The target was translation initiation factor IF-3 from the Parcubacteria group.

Target sequence: MRISPVRLIDEEGQQVGVVPTEQALQMARERELDLVEIVPSVRPPIVKIMDFGKFQYQKAKEEQQQRSKQKKTEVKGIRLGLKTDDHDLDVRRKQAEKFLSQGNKVKIEIRLRGREKAHQPLARQTLNNFIMSISSPSKIEQEIKKFPGGFNVVIAPK

Starting minibinder sequence: SLMEEMIDAYAPLLAAVWRAEGRAKRRARRRGLSTTAIERAFGRLRRAMNAIFLRLIERERERERARELGLGGHHHDDQ

Structure prediction before any mutation:
């Protein structure tokens, strides 16, 4: 059942006032727009003339694009182990330098497994040595921080 | 009624927020900027405004129901 009357706001944001619903619908048709319920649960309900479909589509598309850009450019991950050998460290160092040169932040994480959890000073030192070995211009954005599985740090391009 | 006066007061406020968004979007377009962030911010603002207003409306509905049942004469406010 259609509710009448309604309190109408026009497409430019001007308050038209309380009008019969059929008049509000006709005004929306004349403008080639929609009649959208803004506050439907009061009497008279507050309604607005606007292109609801275009707004909804555009908002959804922009939210999708923003999530993609944030993930893509936010932070790249690199993981180390306490027993990572020099060759693998060099590979990861070059990877970190590549991410930084592309303008990305880098999260470097050292995971401790089993008995390794008794070696927290060595893990912290290993992570610090790795950061110092990076030749690209960089700054520490998040200091070395403990988490349940080990330690991590975030560095950013300078 | 009081509820009608609350709605009459809220509608112009909501309309003004739509107009403020329109002005912000026009300024952004003149500078060649996207309007998406403005639209998102004002959408969030309007949703928050509606939530608060509807809570106030519901409180007034409860007071009206109490008056219709003859319960309003015994209210005491200690706060």
């Amino acid at each position: 059942m259609r509710i009448s009357p309604v309190r109408l706001i026009d497409e430019e944001g001007q308050q038209v006032g309380v009008v019969p619903t059929e008049q509000a619908l006709q005004m929306a048709r004349e403008r080639e727009l929609d009649l959208v319920e803004i506050v439907p649960s009061v009497r008279p309900p507050i309604v607005k003339i606007m292109d609801f479909g275009k707004f909804q589509y555009q908002k959804a598309k922009e939210e999708q694009q923003q999530r993609s850009k944030q993930k893509k450019t936010e932070v790249k991950g690199i993981r180390l182990g306490l027993k990572t050998d020099d060759h693998d460290l060099d590979v990861r160092r070059k990877q970190a330098e590549k991410f930084l040169s592309q303008g990305n932040k880098v999260k470097i994480e050292i995971r401790l497994r089993g008995r390794e959890k008794a070696h927290q000073p060595l893990a912290r030192q290993t992570l610090n040595n790795f950061i110092m070995s990076i030749s690209s211009p960089s700054k520490i954005e998040q200091e070395i921080k403990k988490f349940p599985g080990g330690f991590n740090v975030v560095i950013a391009p300078k | 009624s009081l509820m009608e006066e609350m709605i009459d007061a809220y509608a112009p406020l909501l309309a003004a927020v739509w107009r403020a968004e329109g002005r912000a979007k026009r300024r952004a377009r003149r500078r060649g900027l996207s309007t998406t962030a403005i639209e998102r911010a004002f959408g969030r603002l309007r949703r928050a405004m509606n939530a608060i207003f509807l809570r106030l409306i519901e409180r007034e509905r409860e007071r009206e129901r109490a008056r219709e049942l003859g319960l309003g004469g015994h209210h005491h406010d200690d706060q």

All structures and changes in binding described here were predicted by computation, and none was confirmed by measurement.

Per the model, the binder substitution A15M probably impaired recognition of the target severely. A15, on the binder's first helix, had rested against the target's I9, but with methionine there the binder could not be placed reliably. The longer side chain may simply have had no room. The starting design remained the running best.

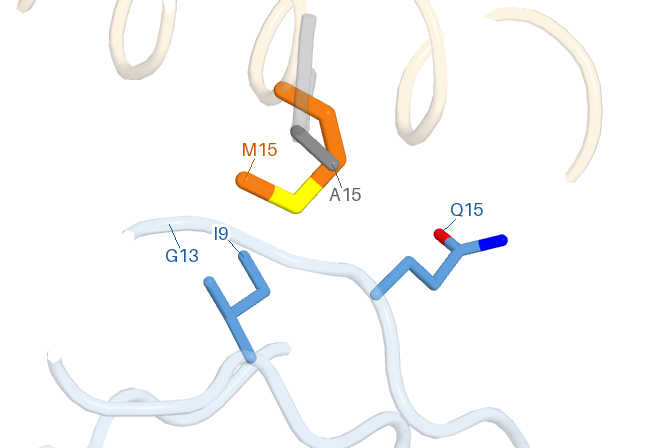
A15M near target residues I9, G13 and Q15, with the old side chain in gray, the new one in orange and the target's residues in blue. In every panel, a dashed line is a polar contact in that particular model; the description keeps to bonds found in a majority of the models.

The candidate pairing W18F with R40Q was predicted to bind better, and it became the running best. W18 had lain against the target's K48 and M50, while the smaller phenylalanine ring met K48 and I38. On the binder's second helix, R40 had grazed the target's E62, and Q40 brushed Q58, K61 and E62. A better-fitting ring is plausible, but neither substitution was tested alone.

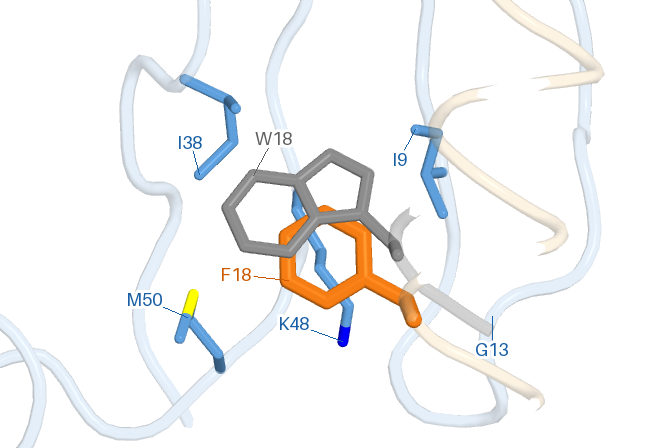
W18F among target residues I9, G13, I38, K48 and M50.

Introducing T36E increased the binder's predicted affinity. T36, on the second helix, had made no lasting contact, whereas glutamate formed a hydrogen bond with the target's Y57. Its extra length presumably brought an acceptor within reach of the tyrosine hydroxyl. T36E joined W18F and R40Q in the running best.

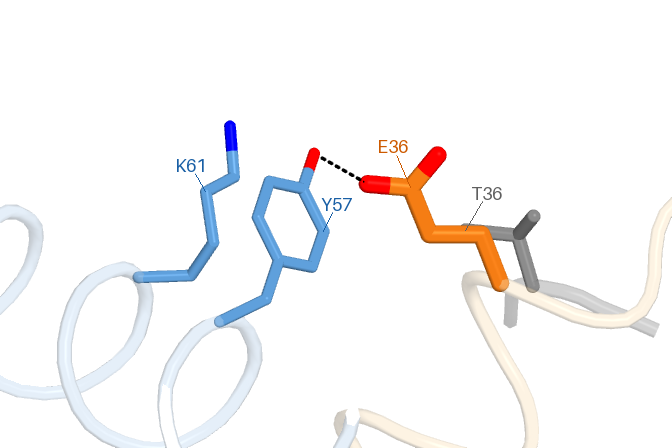
T36E beside the target's Y57 and K61.

According to the model, R47Q probably weakened recognition, and it was dropped. The binder's R47 had formed a salt bridge with E62 on a target helix, while neutral glutamine only skimmed the target's E62 and Q66. Elsewhere, the target's K54 lost its salt bridge with binder E39, along with a like-charge encounter with binder R29. The lost attractions likely outweighed that relief.

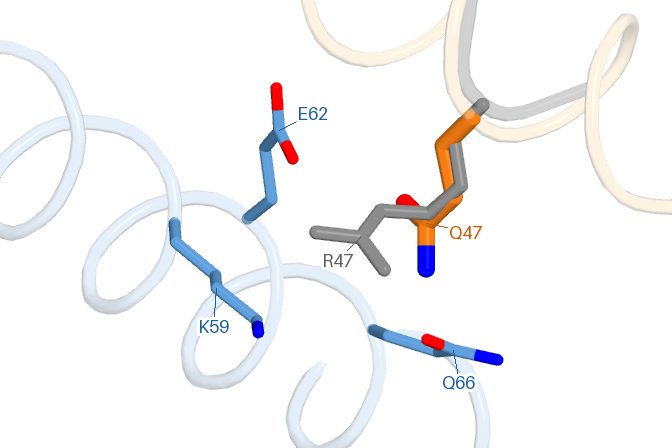
R47Q with the target's K59, E62 and Q66.

As for the candidate with R19L and R44M, it bound worse in the prediction and was set aside. Binder R19 had donated a hydrogen bond to the backbone of G13 in a target loop. Leucine lay against the target's G13 and Q14, but its side chain cannot make that bond. Meanwhile, M44 hardly reached the target's E62, where R44 had rested. Either loss could have mattered.

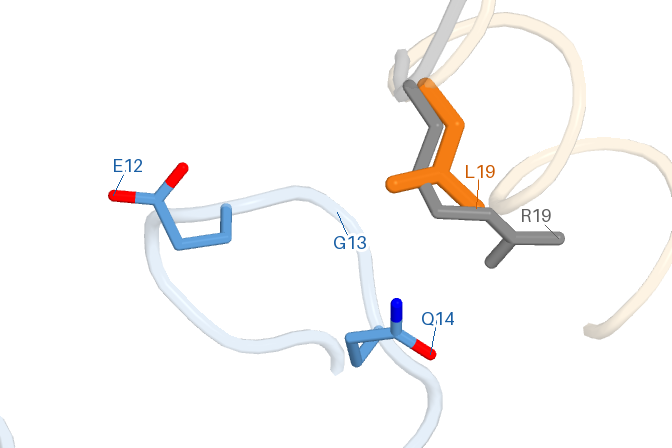
R19L next to the target's E12, G13 and Q14.

Introducing Y10F and R47H together lowered the computed affinity, so neither was kept. At position 10 on the first helix, both rings made only glancing contact with the target's V39 and I46. Histidine gave up the salt bridge with the target's E62 and just brushed Q66. That echoed R47Q, making position 47 the likelier cause, though Y10F could have contributed.

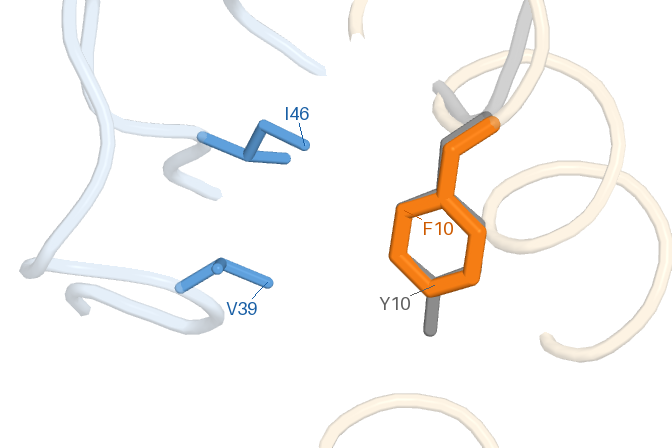
Y10F beside target residues V39 and I46.

Per the model, Y10N probably did great damage to recognition, and it was discarded. Y10 had only grazed the target's V39 and I46, yet this candidate had no dependable bound arrangement. Such light contacts do not explain the drop. Perhaps the ring supported the binder's own fold, or asparagine, a poor helix former, unsettled it.

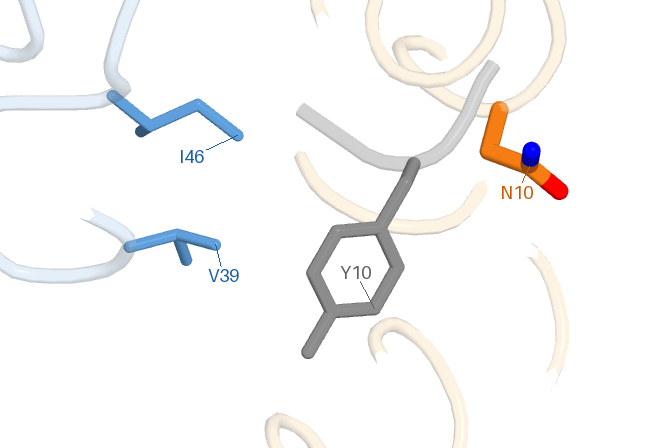
Y10N laid onto the earlier design's pose, with the target's V39 and I46.

With K25N and N50M, the binder was predicted to bind about as well as before, and the running best stood. N25 removed a positive charge from beside the target's K54. M50 traded a hydrogen bond to the backbone of target I38 for packing against that residue. Binder L14 also gained contact with target I9, and binder E39 a backbone hydrogen bond with target Q58. Gains and losses may have cancelled.

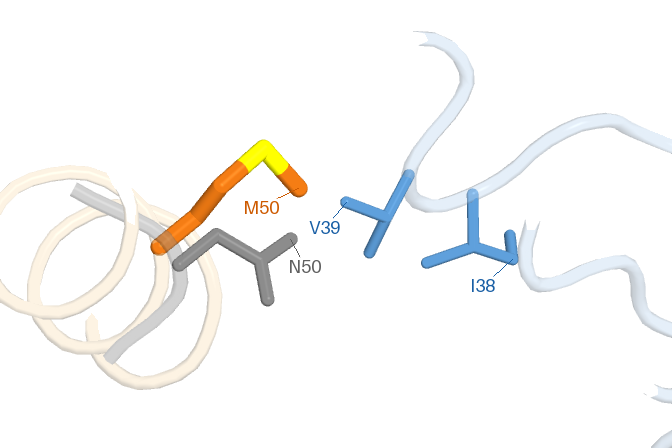
N50M alongside the target's I38 and V39.

Putting P12G and A15Y into the binder sharply decreased its predicted affinity, and both were left behind. P12 had sat against the target's Q15 and A15 against its I9, but this candidate gave no trustworthy complex. Crowding by tyrosine would fit the A15M result, although the flexible glycine may share the blame.

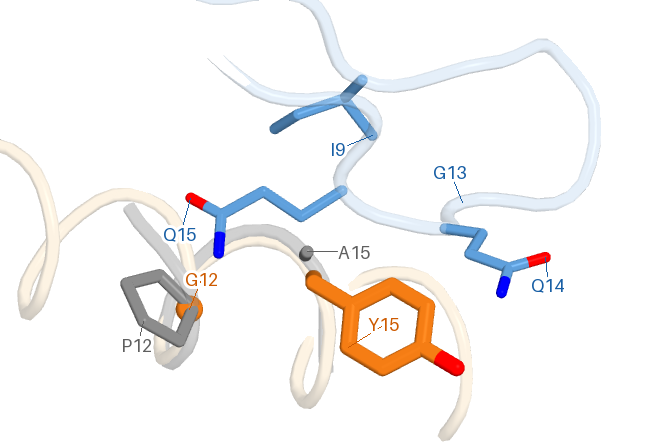
A15Y and P12G near target residues I9, G13, Q14 and Q15.

The model suggested that R47M impaired recognition, so arginine stayed. Methionine still lay against the target's E62 but could not form a salt bridge. Taken with the glutamine and histidine candidates, this suggested that positive charge mattered here and that contact alone was not enough.

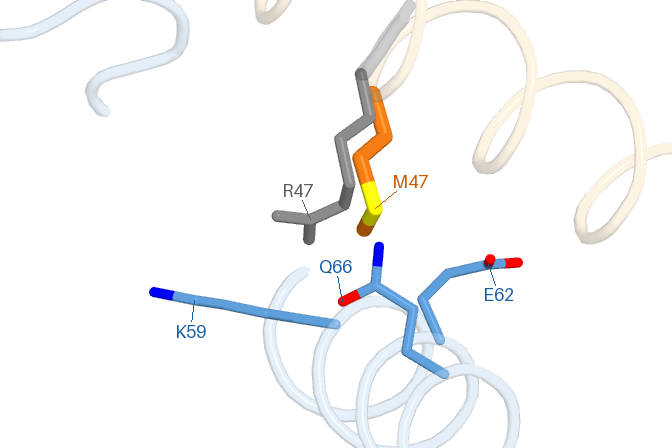
R47M near the target's K59, E62 and Q66.

The E39Q candidate was expected to bind worse and was not carried forward. On the second helix, E39 had made a salt bridge with the target's K54 and a hydrogen bond with its Q58. Glutamine managed only a backbone hydrogen bond with Q58. Since the two side chains are nearly the same size, the missing charge was the likely cause.

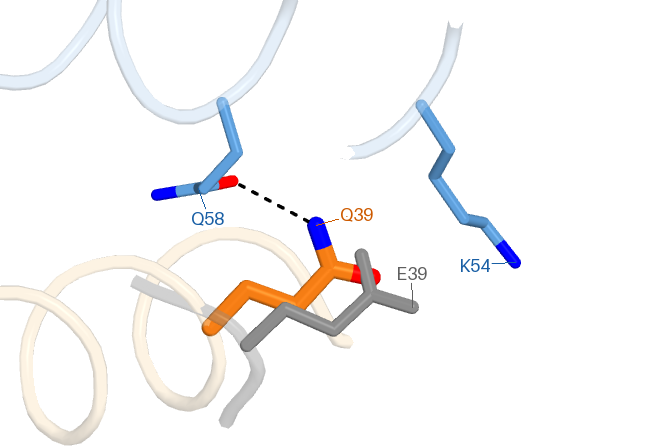
E39Q with target residues K54 and Q58.

Introducing A11V left the modelled affinity about the same, and the running best kept its alanine. A11 had leaned on the target's R7. Valine instead met the target's I9, Q15 and I46, while binder I7 picked up contact with R7. This spot on the first helix apparently tolerated a little more bulk without rewarding it.

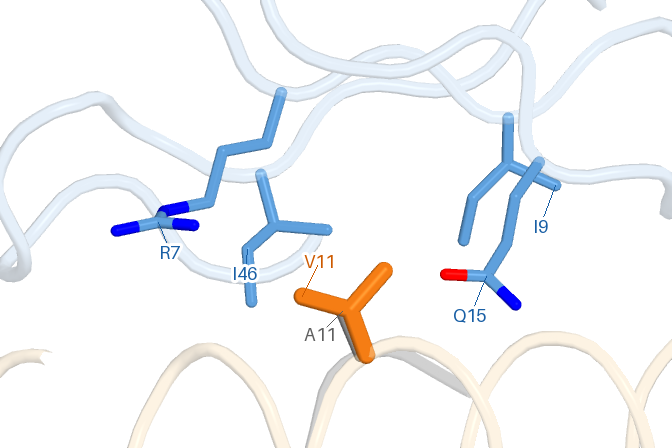
A11V among the target's R7, I9, Q15 and I46.

Per the model, G43R probably left recognition much as it was, and it was not adopted. G43, on the second helix, had scarcely reached the target's E62. Arginine stretched along the target's Q58, K59 and E62 and formed a salt bridge with E62. The cost of pinning down a flexible, charged side chain near K59 may have offset those gains.

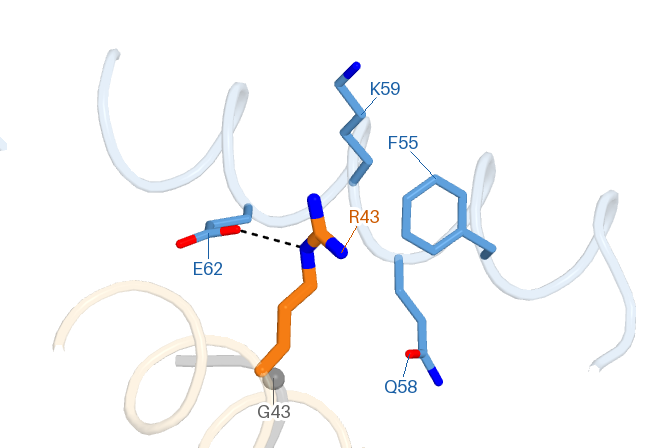
G43R with the target's F55, Q58, K59 and E62.

The F18Q candidate bound far worse in the prediction and was rejected. Phenylalanine had covered I38 and K48 on the target's strands, and with glutamine no convincing complex emerged. A polar amide was probably a poor partner for isoleucine and the hydrocarbon stem of lysine.

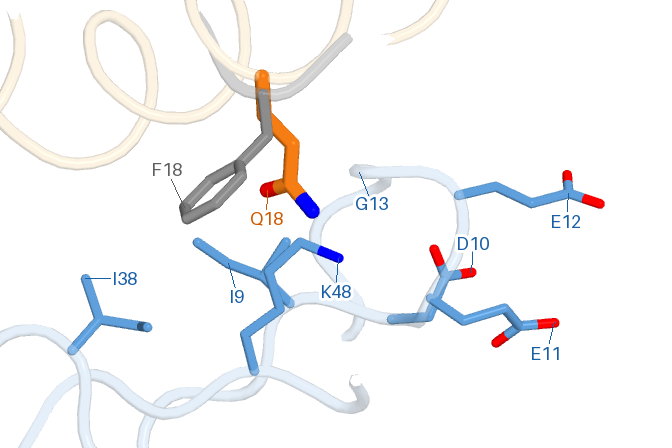
F18Q laid onto the earlier design's pose, with target residues including I9, G13, I38 and K48.

Introducing G43F raised the predicted affinity, and it was added to the running best. Where glycine had offered only a faint touch on the target's E62, the ring settled against F55, Q58, K59 and E62 of the target helix. The like-charge encounter between binder R29 and target K54 also disappeared. Unlike arginine, phenylalanine reached F55, so nonpolar packing plausibly made the difference.

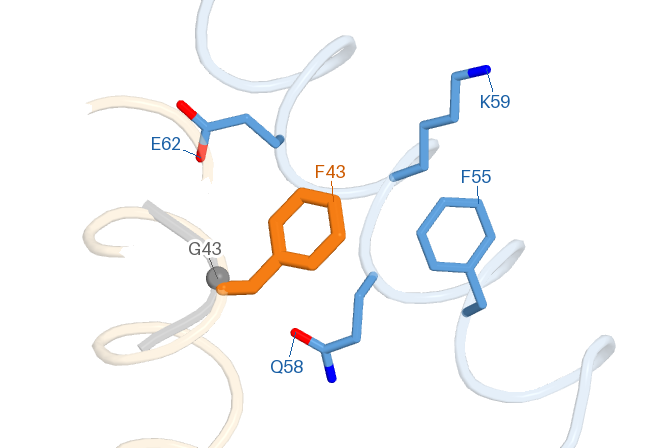
G43F with target residues F55, Q58, K59 and E62.

By the model's account, F18E probably impaired recognition greatly, so phenylalanine was retained. Glutamate formed a salt bridge with the target's K48 and touched its G13, but gave up the ring's contact with I38. Binder L14 also shifted from target I38 to I46. As with glutamine, losing hydrophobic cover seemed costly, even with a charge pair in exchange.

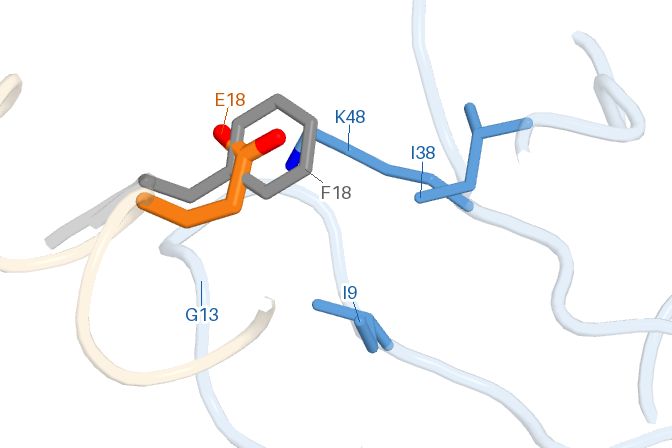
F18E among the target's I9, G13, I38 and K48.

As for A15L, this candidate was predicted to bind far worse and did not replace the running best. Leucine lost alanine's contact with the target's I9 and lay against the loop of G13, Q14 and Q15 instead. Binder P12 no longer rested on target Q15, nor binder R19 on target G13. Like methionine and tyrosine, leucine appeared too large for the space.

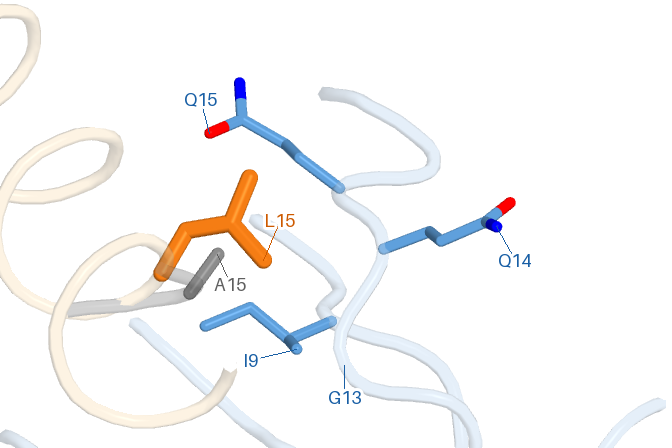
A15L near the target's I9, G13, Q14 and Q15.

The best design overall carried W18F, T36E, R40Q and G43F. It was predicted to bind far better than the start, with a confidently modelled interface.

Final sequence: SLMEEMIDAYAPLLAAVFRAEGRAKRRARRRGLSTEAIEQAFFRLRRAMNAIFLRLIERERERERARELGLGGHHHDDQ

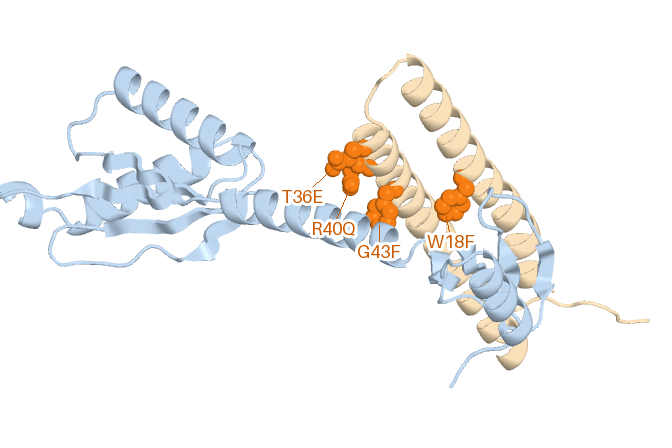
The whole final complex, with the target in pale blue, the binder in pale orange and the side chains that differ from the start as orange spheres.

On the binder's first helix, the predictions favored a close fit against the target's strands and the neighboring loop. That meant a tiny alanine at position 15 against target I9, and phenylalanine at 18 over target I38 and K48. Tyrosine at 10 was worth keeping despite its light contact. Around these, the best design paired D8 with target R7, and used R19, N50 and R61 to hydrogen bond with the target backbone at G13, I38 and S41, though none of those contributions was isolated.

On the second helix, the predictions favored an aromatic ring at 43 that reached target F55, flanked by complementary charges. Binder E36 met the target's Y57 and K61, and binder E39 paired with its K54. The binder's Q40, R44 and R47 gathered around target E62, with R44 holding the salt bridge in the final model. The changes to avoid, by these predictions, were added bulk at binder position 15, polar side chains at 18, asparagine at 10, and loss of the charge at 39 or 47.